Side-chain swaps in a minibinder against a tail length tape-measure protein

The target, a tail length tape-measure protein or possibly one domain of it: MLNITSKYPDQMPDGSAVGTKVIIDGTGEHAGWHIPLNMPSNAMSMDQSELIKIAEEQIQMALNPGRTLAEKFAKLQETLESADKANQDKVDNAVAEMTLLITSTLGSIGSV

The starting binder, 88 residues long: SYPEKLFEEVKRNPSVGTIKEVLEILAKDLDRYEDALKRVVRYLVRRDSEAQINLLSATDEVIPKLSEDKMRRLLRIVFNTFRADMSN

Predicted complex (target, then binder):
């Protein structure tokens, strides 16, 4: 099991924050694992579950950048496909509205 | 130069934070900055795998801040650039 055992601000000598130092230690089957990570300054305000999520992402990117790239690419591709579908639905709705307008106009012409 | 200044910042520091700031500026005014945006994206795609990952991470953070039209155009620029690079 991997746990965050230390979190502290990474500061310039003048006290300005440049980031957050996070240390992960392992227990059980991961006993002896010690992983120091650098995170953004806002990590100081994050809870344990958020920090573990960010840590897992950083570790995966270091160990398997090809998989990380593929996963991020796939997520953005789904976003684009959803946006393209929404745009096509808008076009289809506009065509349907025009068809109803044309049909009602022709129907009016055909009545007495 | 304002677009040149932004490009130099990306070259100096291709972090997710820097890329996000630059993409947000350029993608919000694509009528003016489309060529500048393509230049930034092309550089990052061609640089290395870390820059490619940072570009995708920054893109994912920027798209909720854009209109649907700007989001679609940004994503198409990113994907077309990757596709063109893979073909070479």
């Amino acid at each position: 099991m991997l746990n965050i055992t230390s979190k502290y601000p990474d500061q310039m000598p003048d006290g300005s924050a440049v980031g957050t130092k996070v240390i992960i230690d392992g227990t059980g089957e991961h006993a002896g694992w010690h992983i120091p990570l650098n995170m953004p300054s806002n990590a100081m305000s994050m809870d344990q579950s958020e920090l573990i999520k960010i840590a897992e992402e950083q570790i995966q990117m270091a160990l398997n950048p090809g998989r990380t790239l593929a996963e991020k690419f796939a997520k953005l591709q789904e976003t684009l496909e959803s946006a393209d579908k929404a745009n096509q639905d808008k076009v289809d709705n506009a065509v349907a509205e025009m068809t109803l307008l044309i049909t009602s106009t022709l129907g009016s012409i055909g009545s007495v | 130069s304002y677009p040149e200044k932004l490009f130099e910042e990306v070259k100096r520091n291709p972090s997710v934070g820097t890329i996000k700031e630059v993409l947000e500026i350029l993608a919000k005014d694509l009528d003016r900055y489309e060529d500048a945006l393509k230049r930034v994206v092309r550089y990052l795609v061609r640089r290395d795998s870390e820059a490619q990952i940072n570009l995708l991470s920054a893109t994912d953070e920027v798209i909720p801040k854009l209109s649907e039209d700007k989001m679609r155009r940004l994503l198409r620029i990113v994907f077309n650039t990757f596709r063109a690079d893979m073909s070479n």

In the starting model, binder helices 4 and 5 lay along a helical stretch of the target. Its greasy face ran through L69, F73, L76 and L80, bordered by the charged K72, K75, D84 and K90. All structures and binding effects here were computed, not measured. Swaps were always made in the binder, each step building on the running best, initially the starting design.

The first step was I53→R/L75→M/F82→W. I53 had rested against target M61, P65, T68, L69 and K72, L75 against target L76 and L80, and F82 against target L69 and F73. Together the swaps lowered predicted affinity. The variant had no reliable pose; an arginine in a greasy patch beside a lysine was one plausible culprit.

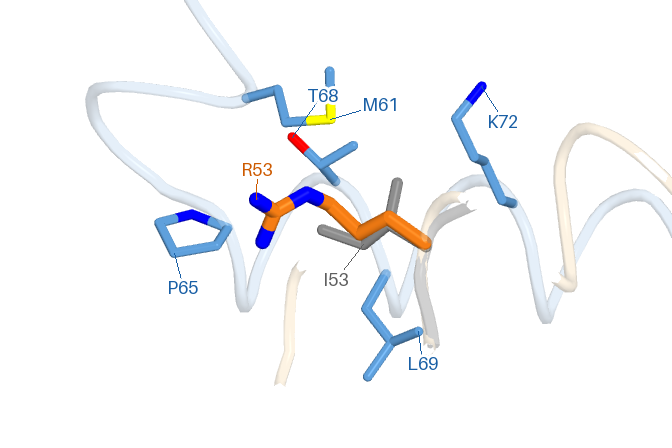
I53→R laid onto the earlier pose by target M61, L69 and K72, with the old side chain gray, the new one orange and target residues blue. The close-ups each come from a single predicted structure, whose polar contacts are dashed; only those that persist from model to model count as bonds in the text.

Next came R83→K on helix 5, where the arginine had no lasting contact with the target. The computed call was no difference. The lysine made none either and kept the charge, so presumably little changed.

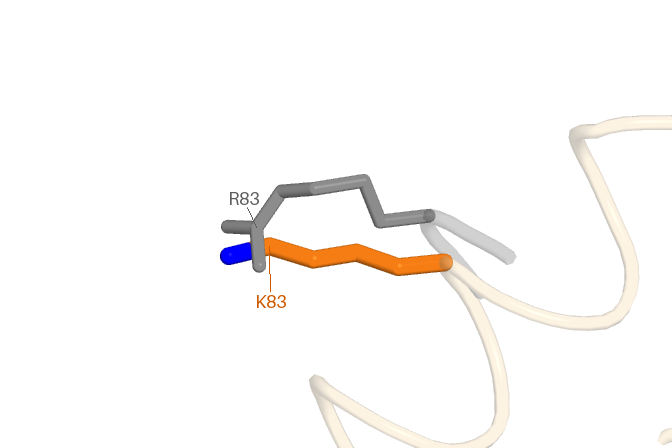
R83→K, with no target residue near enough to draw.

In L56→I/L75→M/R76→L, L56 had sat among target L69, K72, F73 and L76, L75 had touched target L76 and L80, and R76 had formed a salt bridge with target D84. This binder was predicted to underperform the running best, and its placement was uncertain. Leucine cannot make that salt bridge, though reshaping the greasy contacts may have mattered as much.

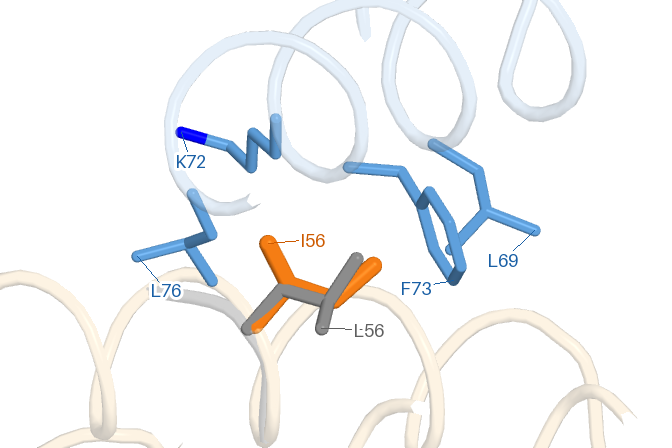
L56→I laid onto the earlier pose, with target L69, K72, F73 and L76.

R72→M/F79→L/F82→Y altered helix 5. R72 had lain over target L80, A83 and N87 while pairing with D84; F79 had touched target F73, L76, Q77 and L80, and F82 target L69 and F73. By prediction this was an improvement, and it became the running best. M72 packed against target L80, A83 and D84 without a salt bridge, L79 kept its predecessor's partners, and Y82 held only target F73. Binder R83 now reached target F73 and hydrogen-bonded to Q77. The helix may have seated better, but no single swap could be credited.

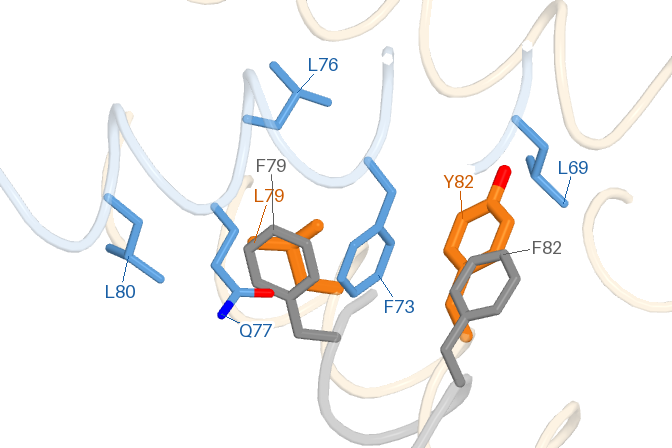
F79→L and F82→Y, with target L69, F73, L76, Q77 and L80.

L56→E/T59→L replaced two helix 4 residues that both touched target L76, with L56 also meeting L69, K72 and F73. With these swaps, the binder was expected to grip far worse. No dependable pose emerged. Burying a carboxylate in a hydrophobic face is costly and seemed the likelier cause, though crowding by L59 could have contributed.

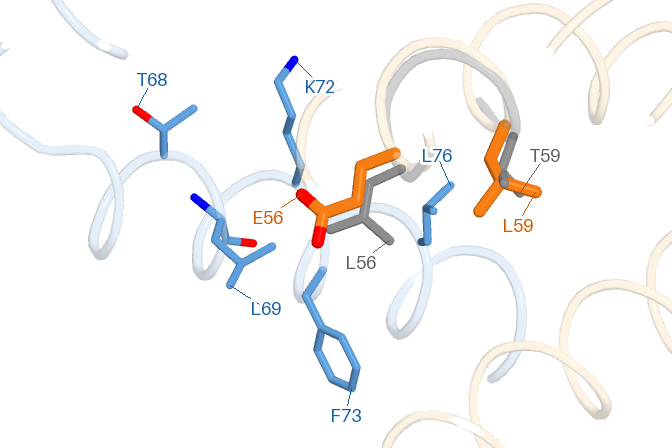
L56→E and T59→L laid onto the earlier pose, with target L69, K72, F73 and L76.

I53→F put a ring where isoleucine had met target M61, P65, T68, L69 and K72. Against the running best, its computed binding was judged better, and it was carried forward. F53 kept target M61, T68 and K72, gave up P65 and L69, and reached E57, while binder Q52 took over target L69 from binder L56. The broad ring probably covered the methionine and the lysine's aliphatic stem well.

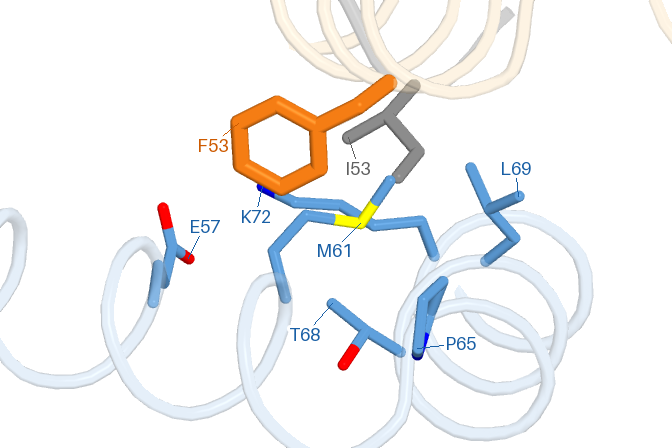
I53→F, with target E57, M61, T68 and K72.

The next step was L75→V/Y82→L/R83→F. L75 had touched target L76, T79 and L80; Y82 and R83 both leaned on target F73, and R83 hydrogen-bonded to target Q77. The swaps reduced modelled affinity. L82 and F83 still met target F73, but the hydrogen bond was gone, V75 fell short of target T79, and binder L79 lost target L80. Looser packing was a reasonable explanation.

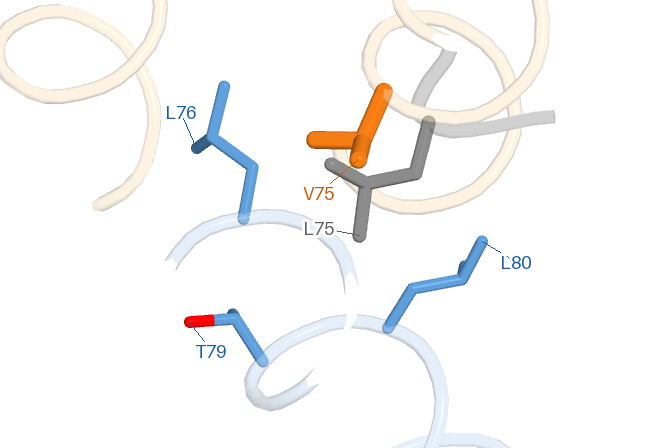
L75→V, with target L76, T79 and L80.

S57→Y changed a helix 4 serine that hydrogen-bonded to target K72. The computed verdict was far worse. Y57 merely lay against that lysine, and binder F53 shifted from target E57 to L69. The site seemed to suit a small polar group, with the ring both removing a bond and disturbing its neighbor.

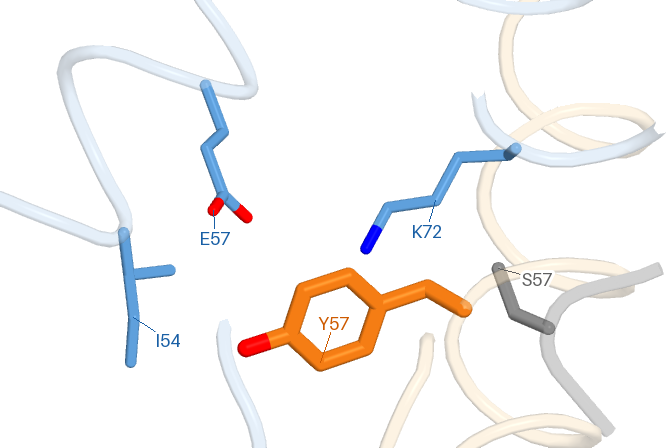
S57→Y, with target I54, E57 and K72.

L75→F enlarged the leucine lying against target L76, T79 and L80. This binder was predicted to fall far below the running best. It could not be placed with confidence, but because the swap came alone, the loss belonged to it. A rigid ring probably did not fit between the closely packed helices.

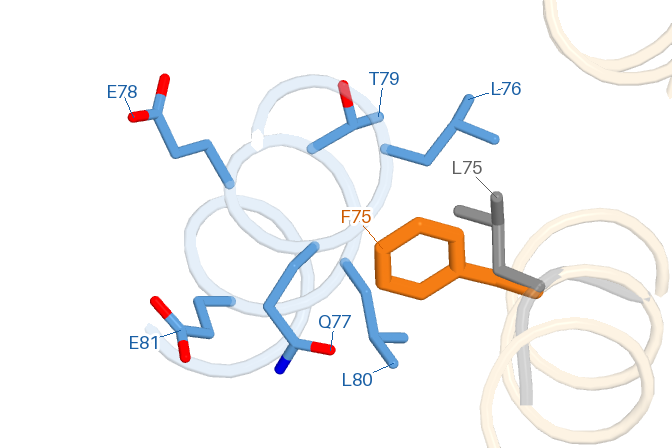
L75→F laid onto the earlier pose, with target L76, T79 and L80.

S49→I/F53→I/D60→S followed, all on helix 4. S49 had only grazed target M61 and L69, F53 had covered target E57, M61, T68 and K72, and D60 had touched target L76 and paired with K75. The prediction was a wash. I49 picked up target P65 and L69, and I53 recovered its original contacts, while S60 lost the salt bridge. New packing may have offset the loss of ring and charge.

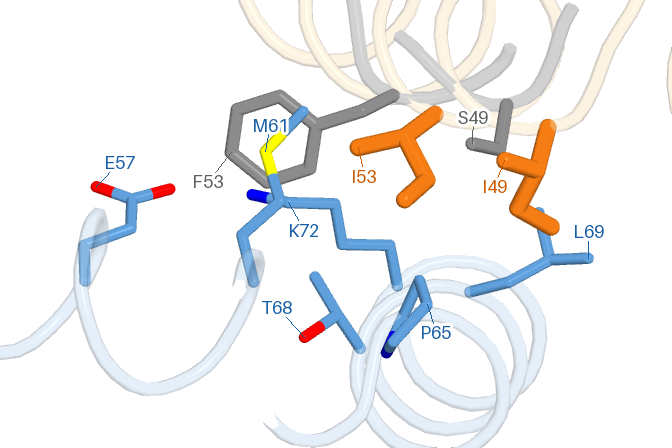
F53→I and S49→I, with target M61, P65, L69 and K72.

S49→M/F53→T revisited the serine skimming target M61 and L69 and the ring spanning target E57 to K72. With this pair, the modelled grip was worse. M49 reached only target P65, and T53 kept just M61 and K72. Threonine was probably too small and polar for the patch.

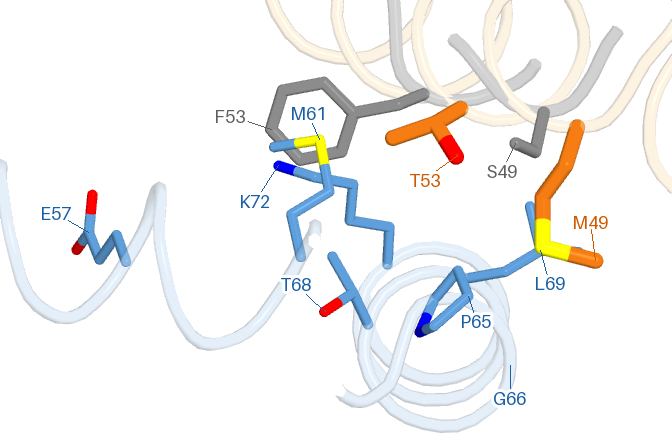
F53→T and S49→M, with target M61, P65 and K72.

G17→D/T59→A combined a helix 2 glycine that had no steady contact with a threonine that packed against target L76. Its predicted binding was judged better, making it the running best. D17 settled against target P40 and S41, hydrogen-bonding to the serine, backbone included. Binder V16 met target P40, binder E61 hydrogen-bonded to target N42, and binder F53 reached target Q58. A59 scarcely touched target L76, so the new foothold seemed the likelier source of the gain, though neither swap was tested alone.

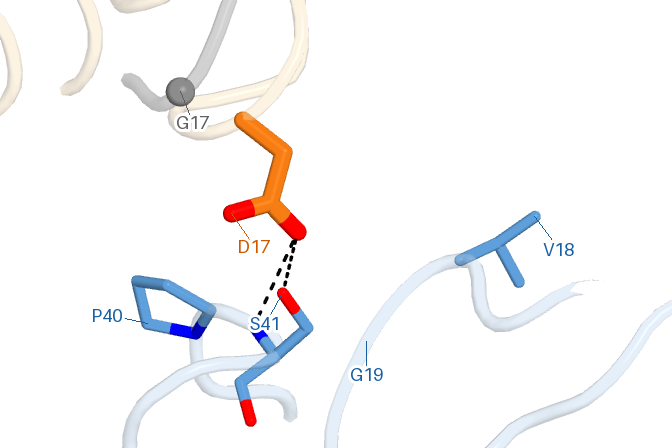
G17→D, with target V18, G19, P40 and S41.

In D60→E/I63→K, D60 had paired with target K75 and touched L76, while I63 only brushed target L76 and T79. Computed affinity stayed about the same. E60 lost the salt bridge and K63 gained a hydrogen bond to target T79, so the two may have cancelled.

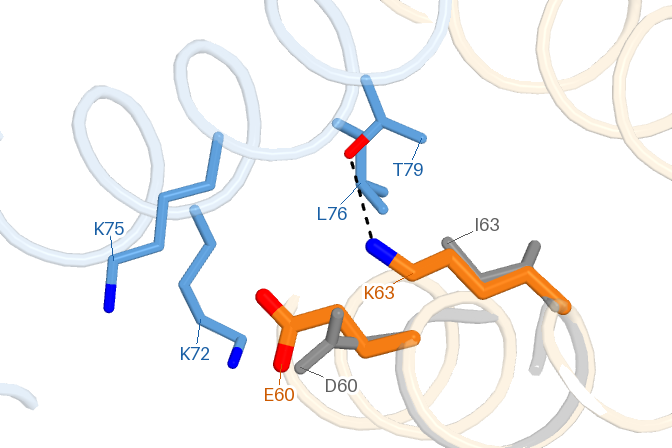
D60→E and I63→K, with target K72, K75, L76 and T79.

L56→V/L79→H changed two leucines that shared target F73 and L76, with L56 also touching target K72 and L79 target Q77. The predicted call was far worse. V56 no longer reached target L76, H79 and binder R83 lost target F73, and binder D60 switched from target K75 to K72. A shorter side chain and a more polar one probably left the hydrophobic center poorly covered.

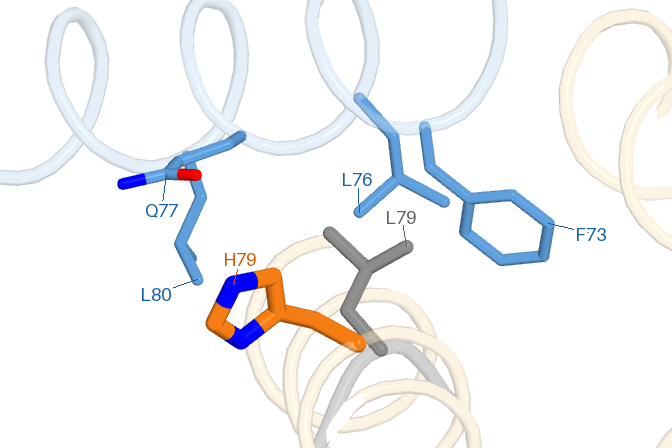
L79→H, with target F73, L76, Q77 and L80.

R47→K/I63→K involved a helix 3 arginine away from the interface and the isoleucine just brushing target L76 and T79. The binder was predicted to perform like the running best. K47 made no steady contact, and K63 again hydrogen-bonded to target T79. Binder L56 lost target F73 and binder L75 lost target L76, perhaps offsetting that bond.

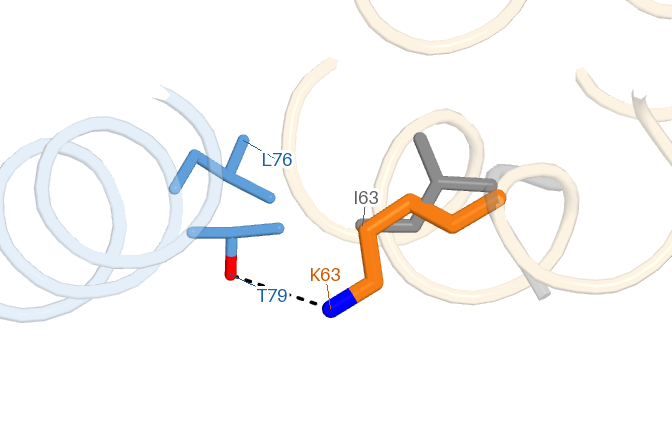
I63→K, with target L76 and T79.

E21→R/R83→K reversed a helix 2 charge that had no regular partner and shortened the residue leaning on target F73. In the model this was likely a wash. R21 found no partner and K83 still touched target F73, suggesting that either basic side chain served.

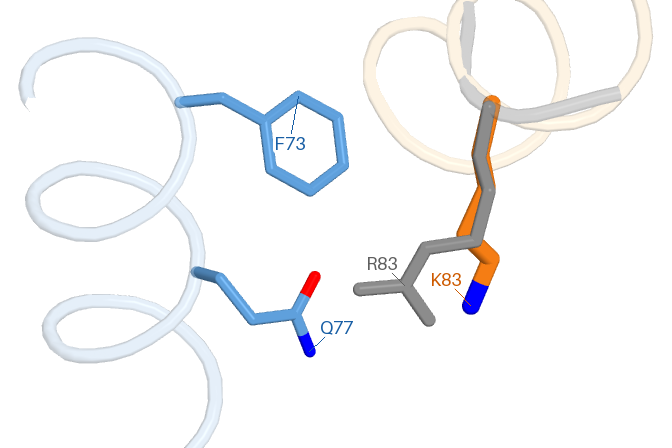
R83→K, with target F73 and Q77.

In D17→S/V22→A/D60→E, D17 had held target P40 and S41, V22 had no lasting contact, and D60 had paired with target K75 and touched L76. With these swaps, the expected grip was worse. S17 let go, binder V16 lost target P40, and A22 made no contact. E60 paired with target K72 instead, close to the like-charged target E57. Since E60 had been tolerated in another combination, losing the helix 2 foothold seemed the likelier cause.

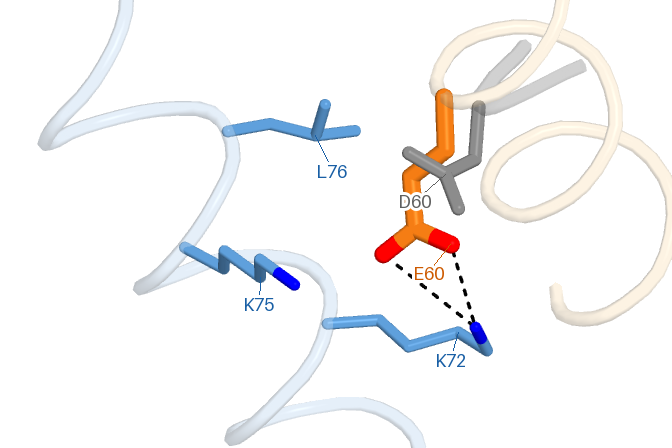
D60→E, with target K72, K75 and L76.

The best design overall carried G17→D/I53→F/T59→A/R72→M/F79→L/F82→Y. It was predicted to bind far better than the start, with a confidently modelled interface.

Its sequence: SYPEKLFEEVKRNPSVDTIKEVLEILAKDLDRYEDALKRVVRYLVRRDSEAQFNLLSAADEVIPKLSEDKMMRLLRIVLNTYRADMSN

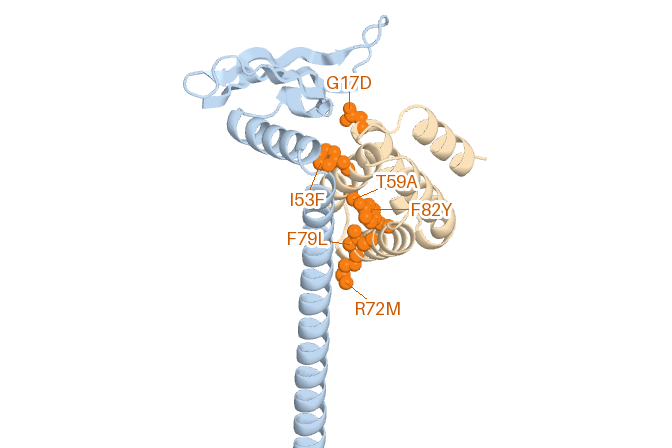
The final complex, with the target pale blue, the binder pale orange and side chains that differ from the start as orange spheres.

The predictions favored a snug hydrophobic center over target F73, L76 and L80, built from leucines at binder positions 56, 75 and 79 and flanked by M72 and Y82. They favored an aromatic ring at binder 53, over target M61 and K72. Around the rim, the favored binder had a small hydrogen-bonding S57 for target K72, an aspartate at 17 for target S41, and salt bridges from D60, E68 and R76 to target K75, K90 and D84, although the first could be traded away. Binder positions 21, 47, 63 and 83 tolerated the basic residues tried.

The clearest things to avoid, by prediction, were phenylalanine at binder 75 and tyrosine at 57. Charged, polar or smaller replacements at 53, 56 and 79 were also suspect where they strayed from the favored phenylalanine and leucines, though that evidence came mostly from combined swaps.